# Nanobody design against a head decoration protein

The target is the head decoration protein from Hyphomicrobiales.

Target sequence: MTTQTMGARDEEFILAELDGALSRSNATLKLGENLAAGTVLEDDGAGKLIACSGDLNTAGDELVTPVAGILCRTTDATDADTDVAILDATSAVKDDLVVYPTESTAGGEKVAVVASLLALGIKVR

Starting nanobody, numbered sequentially rather than by an antibody scheme: QVQLQESGGGLVQAGGSLRLSCAASGSISDNGYITWYRQAPGKQREWVATMFSEDYPLYASSVEGRFTLSRDNAKNTVYLQMNSLKPEDTAVYYCNLRQGRDKYWGQGTQVTVSS

Modelled complex:
Amino acid sequence: MTTQTMGARDEEFILAELDGALSRSNATLKLGENLAAGTVLEDDGAGKLIACSGDLNTAGDELVTPVAGILCRTTDATDADTDVAILDATSAVKDDLVVYPTESTAGGEKVAVVASLLALGIKVR
Amino acid sequence: QVQLQESGGGLVQAGGSLRLSCAASGSISDNGYITWYRQAPGKQREWVATMFSEDYPLYASSVEGRFTLSRDNAKNTVYLQMNSLKPEDTAVYYCNLRQGRDKYWGQGTQVTVSS
């Protein structure tokens, strides 16, 4: 039977992180989000997380909203704010398993996301 | 304090090649990275390529396959090899160094690709 993969497996995108979950934090995924493991997240301005928009500032060189972290586990928050773990500190991740707001490099959005991850200490490989 | 100097620009016919250099005069931190931008007259600045590490360069779709980043750590220099140049590649090319919150810009080098 040919099985269609339902998205990245939980935590598969993580290459390395600090012991004792030191690279992770607890956070709230906002009501209405339904996101795969590896999704890059931003703060909604009120302390809850949503999928990163990838929107760039007027100068085109930075995100309007910096990355808050990467979702560790596939999470369905459709009906309620949901507690999640995020990767948000010293770590390395697999580029092809991270879920970006865009796969296009035409406008520099992916570069800005990768740069924002680097600012958290998350290296993309 | 880091100063950046671009060089290697010039006039070249379409299909030709140039290699740009971005030389840093100070220490670049382990998490610092170099980005190339370009700006043609009357147009907005356009992202071209970024070298996060020797193993993780990213390229704008308009230049991928034709432009290649490389680095000489002993000289604190990043290179942009530009092959198969087209008239639309004509612009002033700027390098940018980002280290944490600090941004450093070079003065730019002119690239002109004639038909």

All structures and binding outcomes here are computer predictions, not measurements.

## Round 1: Position 31

The first change was asparagine 31 to isoleucine, in CDR1, where Asn31 grazed the target's Leu118. Predicted binding was much weaker than for the baseline, the starting nanobody. No reliable pose emerged, and so light a contact does not explain the loss.

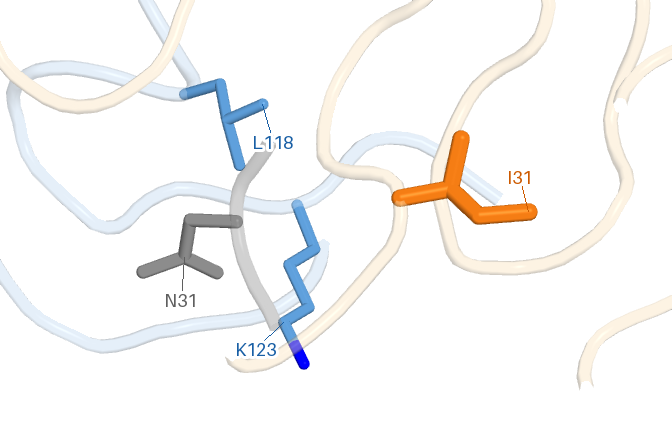
Asparagine 31 to isoleucine on the baseline pose near Leu118 and Lys123, with the old side chain gray, the new orange and target residues blue. Throughout, dashed lines are the polar contacts of just the one model drawn; the text goes by what most predictions agree on, which may be fewer bonds.

## Round 2: Positions 50 and 52

Two CDR2 changes came together: threonine 50 to serine and phenylalanine 52 to valine. Both old residues touched the target's Val111, and Phe52 also reached Val114 and Ala115. The modelled interaction got weaker. The nanobody docked differently, with Ser50 hydrogen-bonded to target Thr90 and Val52 against Leu18. The smaller pair probably covered the original hydrophobic patch less well.

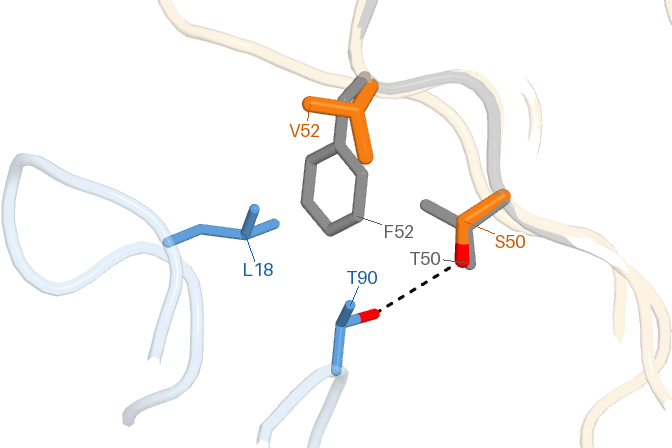
Threonine 50 to serine and phenylalanine 52 to valine in the new pose, with target Leu18 and Thr90.

## Round 3: Positions 98 and 103

CDR3 received arginine 98 to glutamate and lysine 103 to aspartate. Both old residues formed salt bridges with target Glu62, and Lys103 also with Asp61. The pair was predicted to impair binding severely, leaving no dependable pose. Facing an acidic loop with more acids likely turned attraction into repulsion.

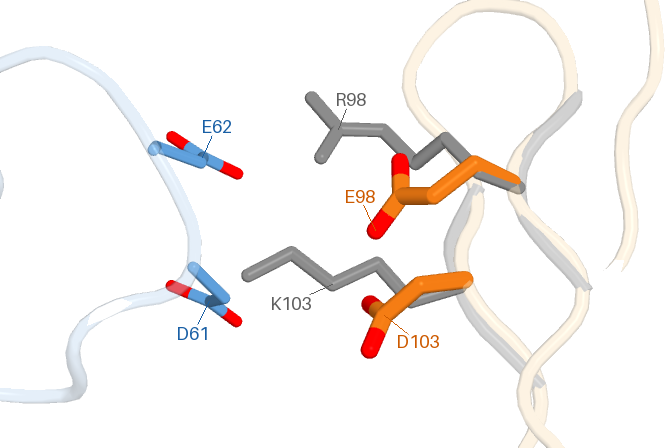
Arginine 98 to glutamate and lysine 103 to aspartate on the baseline pose, with target Asp61 and Glu62.

## Round 4: Position 33

This round tried tyrosine 33 to histidine. Tyr33, in CDR1, rested against the target's Ala115 and Leu118. The variant was predicted to bind far more weakly and could not be placed with confidence. A smaller, more polar ring may suit that nonpolar surface poorly.

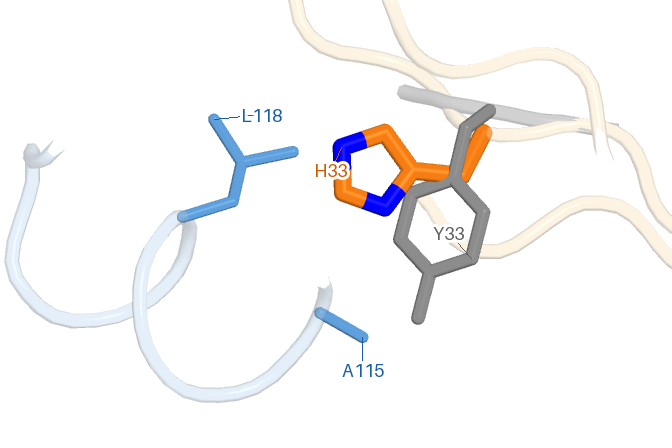
Tyrosine 33 to histidine on the baseline pose, with target Ala115 and Leu118.

## Round 5: Positions 52 and 98

Phenylalanine 52 to isoleucine was paired with arginine 98 to histidine. Phe52 covered target Val111, Val114 and Ala115, while Arg98 paired with Glu62. Modelled binding weakened sharply, and the pose was uncertain. Losing either the flat ring or the positive charge could have been responsible.

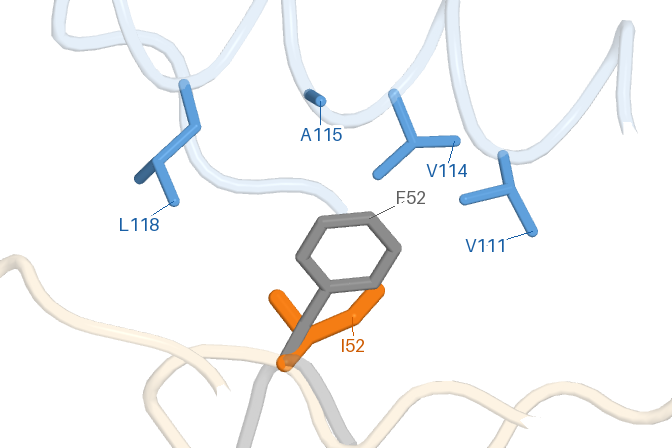
Phenylalanine 52 to isoleucine on the baseline pose, with target Val111, Val114, Ala115 and Leu118.

## Round 6: Position 52

Phenylalanine 52 to tyrosine added a hydroxyl to the ring lying on target Val111, Val114 and Ala115. Predicted binding became much weaker, with no trustworthy pose. The hydroxyl may have lacked room or a polar partner there.

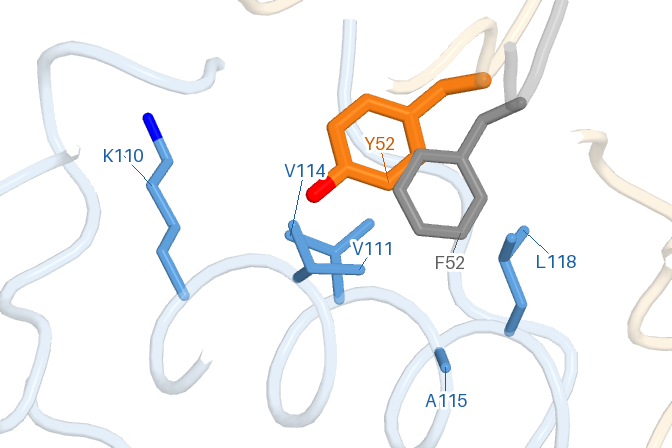
Phenylalanine 52 to tyrosine, with target Lys110, Val111, Val114, Ala115 and Leu118.

## Round 7: Positions 31 and 33

The changes were asparagine 31 to arginine and tyrosine 33 to serine. Asn31 brushed target Leu118, and Tyr33 lay against it and Ala115. The modelled interaction was far weaker and gave no settled pose. Removing the ring plausibly cost packing, though the arginine may have contributed.

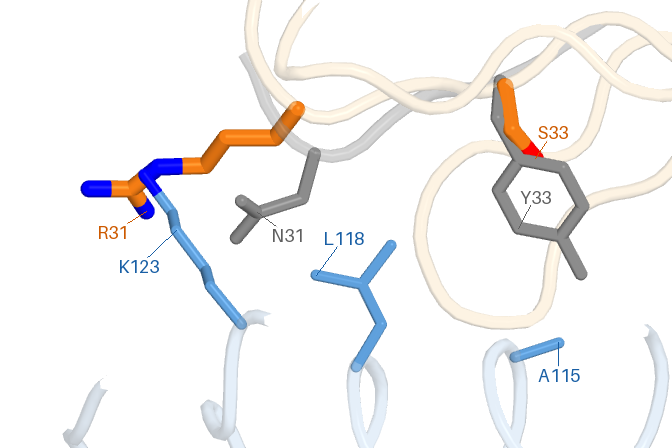
Asparagine 31 to arginine and tyrosine 33 to serine on the baseline pose, with target Ala115, Leu118 and Lys123.

## Round 8: Position 54

Next came glutamate 54 to tryptophan, at a CDR2 position with no stable target contact. This design was predicted to bind more tightly and became the baseline.

Trp54 lay against target Leu118, Lys123, Val124 and Arg125 and hydrogen-bonded to the Val124 backbone. The large indole probably helped by bridging the target's helix and strand. The binder's Tyr56 also reached Arg125 and Arg98 gained a salt bridge to Asp61, while Tyr33 left Leu118 and Phe52 left Val111.

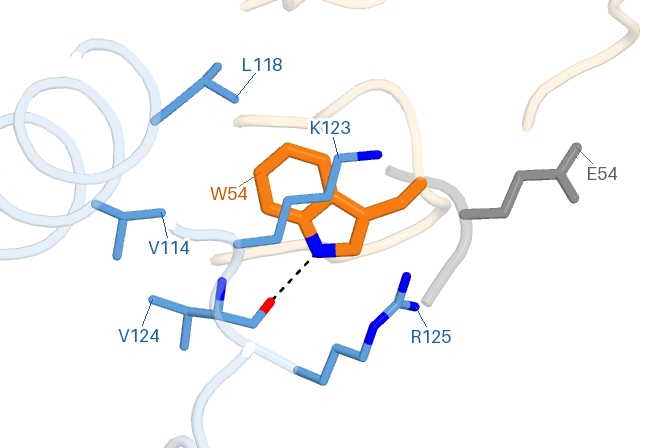
Glutamate 54 to tryptophan in the new pose, with target Val114, Leu118, Lys123, Val124 and Arg125.

## Round 9: Position 58

Leucine 58 to aspartate replaced a CDR2 residue touching target Lys110 and Val111. The modelled interaction got stronger, and the change was kept.

The pose shifted, and the binder's Asn31 met Leu118 and Lys123 and hydrogen-bonded to Arg125. Phe52 lost Ala115, and Trp54 lost Leu118 and Lys123. Asp58 itself sat near the target's like-charged Glu103, so its own contacts do not explain the gain.

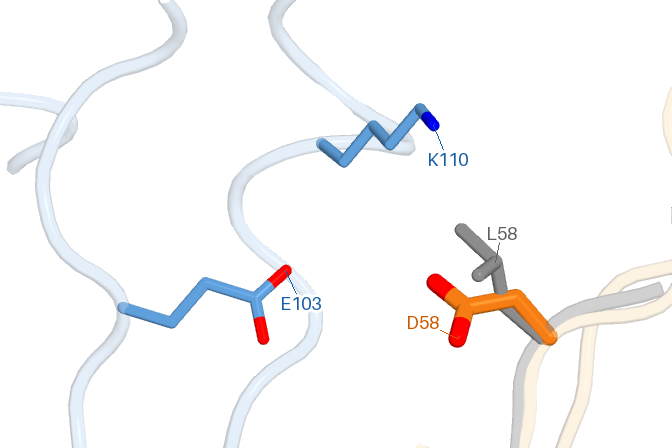
Leucine 58 to aspartate in the new pose, with target Glu103 and Lys110.

## Round 10: Positions 57 and 98

Proline 57 to lysine accompanied arginine 98 to lysine. Pro57, in CDR2, made no lasting contact. Arg98 touched target Ala115, hydrogen-bonded to the Asp61 backbone and formed a salt bridge with Glu62. The pair was predicted to improve binding, and both joined the baseline.

Lys57 made no lasting contact either, while Lys98 touched both acids and formed a salt bridge with Asp61. The binder's Arg45 hydrogen-bonded to the Ala59 backbone, Phe52 gained Ala115 and Leu118, and Asn31 lost its recent contacts. Better overall seating may account for the gain, but neither change was tested alone.

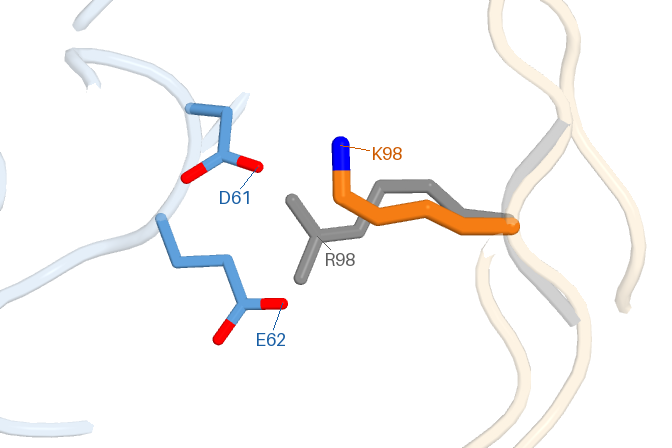
Arginine 98 to lysine in the new pose, with target Asp61 and Glu62.

## Round 11: Position 52

Phenylalanine 52 to leucine removed the ring now touching target Val114, Ala115 and Leu118. The variant was predicted to bind more weakly. Leu52 reached Val111, Val114 and Ala115, but the binder's Trp54 lost Leu118, Lys123 and its hydrogen bond to Val124. The phenyl ring may help position that neighbor.

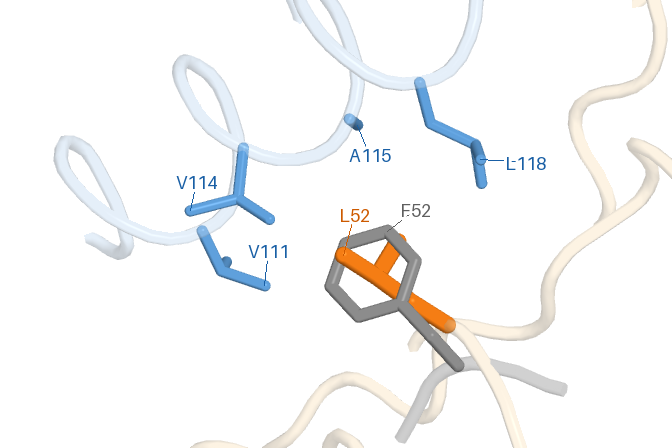
Phenylalanine 52 to leucine, with target Val111, Val114, Ala115 and Leu118.

## Round 12: Positions 50 and 56

This round combined threonine 50 to arginine with tyrosine 56 to phenylalanine. Thr50 touched target Val111, while Tyr56 lay against Asp95, Val114 and Val124 and hydrogen-bonded to Asp95. Predicted binding fell steeply, without a credible pose. A long, charged arginine may not fit against Val111, although this round could not separate the changes.

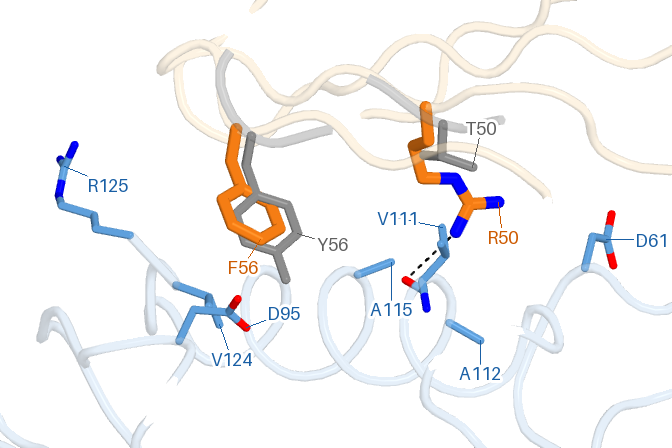
Threonine 50 to arginine and tyrosine 56 to phenylalanine, with target residues including Asp95, Val111 and Val124.

## Round 13: Position 52

Phenylalanine 52 to tyrosine was tried on the current baseline, where Phe52 met target Val114, Ala115 and Leu118. The modelled interaction got much weaker. In a shifted pose, Tyr52 touched Val111 and Val114. The binder's Asn31 and Tyr33 picked up Leu118, but Arg45 lost its hydrogen bond and Trp47 left Val111. Accommodating the hydroxyl apparently unseated the framework.

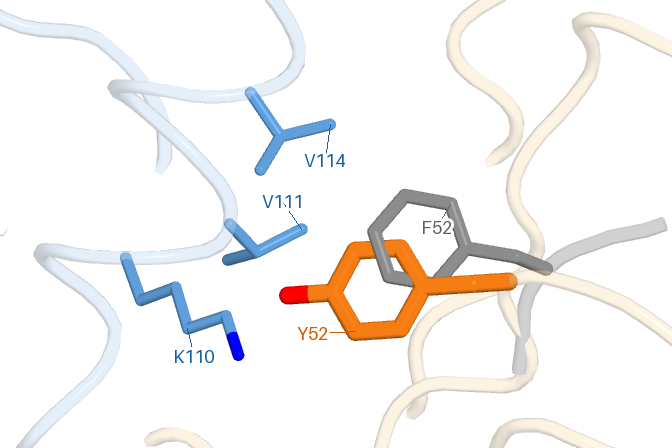
Phenylalanine 52 to tyrosine in the new pose, with target Lys110, Val111 and Val114.

## Round 14: Position 56

Tyrosine 56 to phenylalanine, alone, removed the hydroxyl bonded to target Asp95 from a ring also touching Val114 and Val124. Predicted binding was essentially unchanged, and the baseline kept Tyr56. Phe56 retained the packing and added Arg125. The hydrogen bond therefore seemed dispensable, pointing to Arg50 as the main problem in round 12.

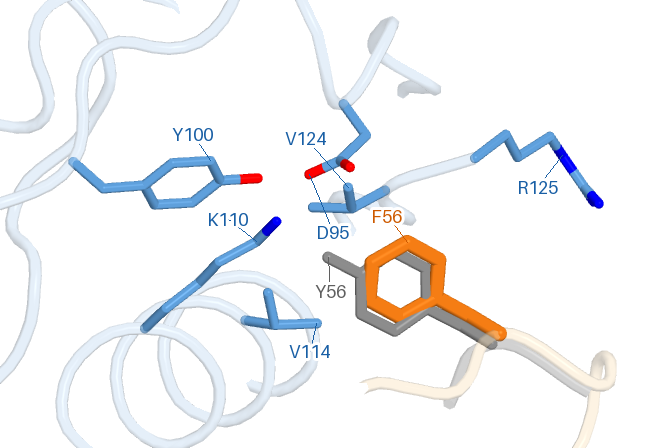
Tyrosine 56 to phenylalanine, with target residues including Asp95, Val114, Val124 and Arg125.

## Round 15: Position 33

Tyrosine 33 to phenylalanine took the hydroxyl from a residue touching target Ala115. The change was predicted to impair binding greatly. Phe33 spread across Val111, Val114, Ala115 and Leu118 as the pose moved, but the binder's Phe52 lost Ala115 and Leu118 and Arg45 lost its hydrogen bond. The extra packing seemingly came at the expense of established contacts.

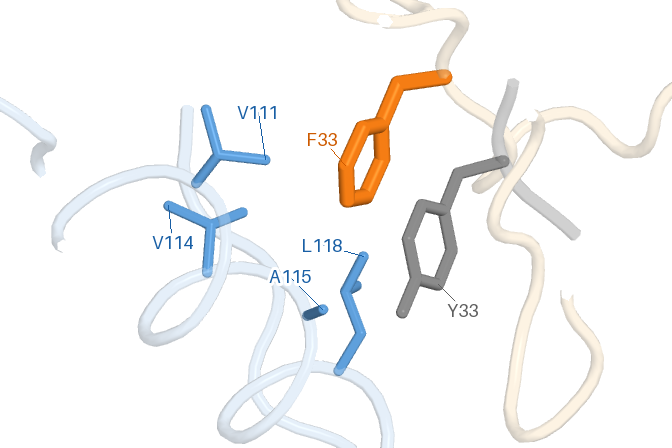
Tyrosine 33 to phenylalanine, with target Val111, Val114, Ala115 and Leu118.

## Round 16: Positions 31 and 52

Asparagine 31 to aspartate came with phenylalanine 52 to tyrosine. Asn31 skimmed target Leu118, and Phe52 covered Val114, Ala115 and Leu118. Modelled binding was weaker.

The pose shifted, putting Asp31 on Leu118 and Tyr52 on Lys110 and Val114. The binder's Tyr33 gained hydrogen bonds to the helix backbone, while Arg45 lost its bond and Trp54 left Leu118 and Lys123. The setback was smaller than with Tyr52 alone, so Asp31 may have partly compensated.

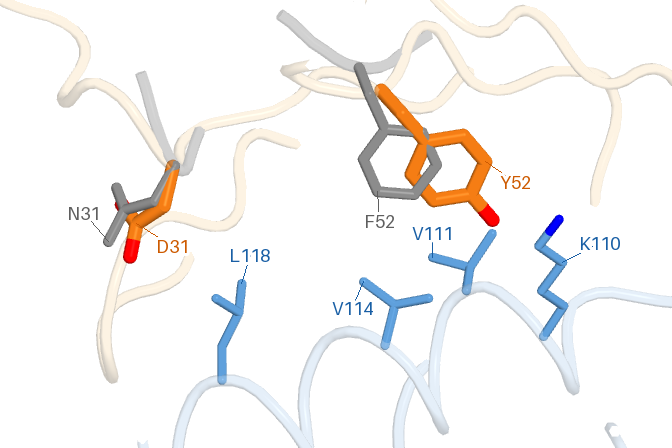
Asparagine 31 to aspartate and phenylalanine 52 to tyrosine in the new pose, with target Lys110, Val111, Val114 and Leu118.

## Round 17: Positions 33 and 52

The changes were tyrosine 33 to tryptophan and phenylalanine 52 to leucine. Both old rings touched target Ala115, and Phe52 also met Val114 and Leu118. The design was predicted to bind far more weakly, with no reliable placement. Leu52 alone had cost less, suggesting that the bulky Trp33 added to the damage.

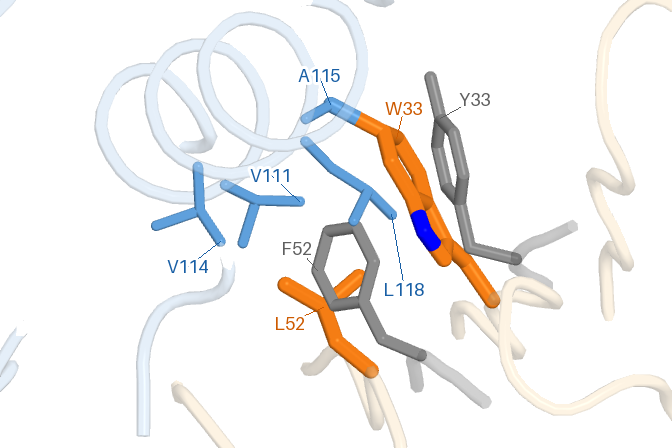
Tyrosine 33 to tryptophan and phenylalanine 52 to leucine, with target Val111, Val114, Ala115 and Leu118.

## Round 18: Positions 50 and 56

Threonine 50 to valine was paired with tyrosine 56 to valine. Thr50 rested on target Val111, and Tyr56 on Asp95, Val114 and Val124. The modelled interaction weakened greatly.

Val50 kept Val111, but Val56 only grazed Val124. The binder's framework gained contacts with Ala106, while Arg45 lost its hydrogen bond and Trp54 its packing against Val124. Losing the ring at 56 is the likelier cause, though neither change was isolated.

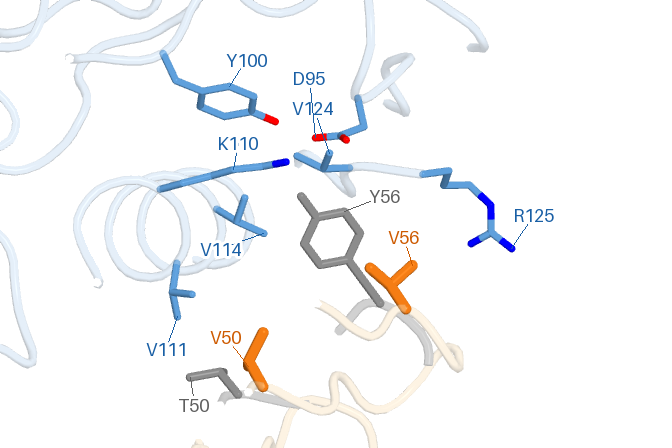
Threonine 50 to valine and tyrosine 56 to valine, with target residues including Asp95, Val111, Val114 and Val124.

## The final design and what the target wants

The best design came from round 10 and carried Trp54, Lys57, Asp58 and Lys98. It was predicted to bind far more tightly than the starting nanobody, with a confidently modelled interface.

Final sequence: QVQLQESGGGLVQAGGSLRLSCAASGSISDNGYITWYRQAPGKQREWVATMFSWDYKDYASSVEGRFTLSRDNAKNTVYLQMNSLKPEDTAVYYCNLKQGRDKYWGQGTQVTVSS

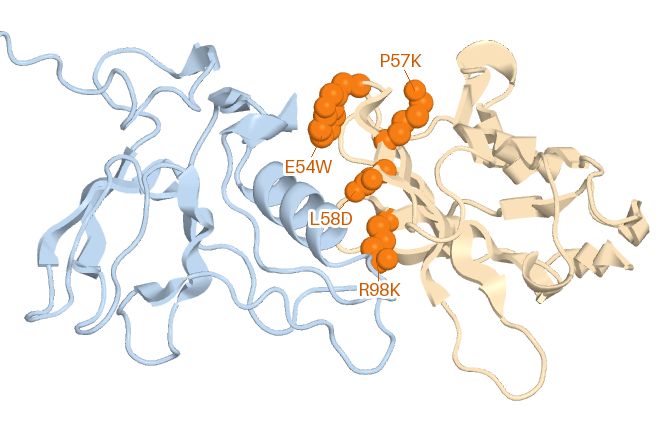
The final complex, with the target pale blue, the binder pale orange and side chains differing from the start as orange spheres.

The predictions favor aromatic side chains over the target's hydrophobic helix (Val111, Val114, Ala115 and Leu118) and the adjacent strand. On the binder, that means tyrosine at 33, phenylalanine at 52, tryptophan at 54 to reach Val124, and tyrosine or phenylalanine at 56. Position 50 appears to want a compact residue such as threonine against Val111.

At the target's acidic Asp61 and Glu62, the predictions favor positive charges at binder positions 98 and 103. Framework Trp47 on Val111 and the Arg45 hydrogen bond to Ala59 complete the site, and several weaker variants lost that bond. Asp58 was favored for unclear reasons, and Lys57 only in combination with Lys98.

The predictions argue against acids facing the acidic loop, arginine at 50, isoleucine at 31, shrinking the ring at 56, and every replacement tried at 33 or 52, where even adding or removing a hydroxyl was costly.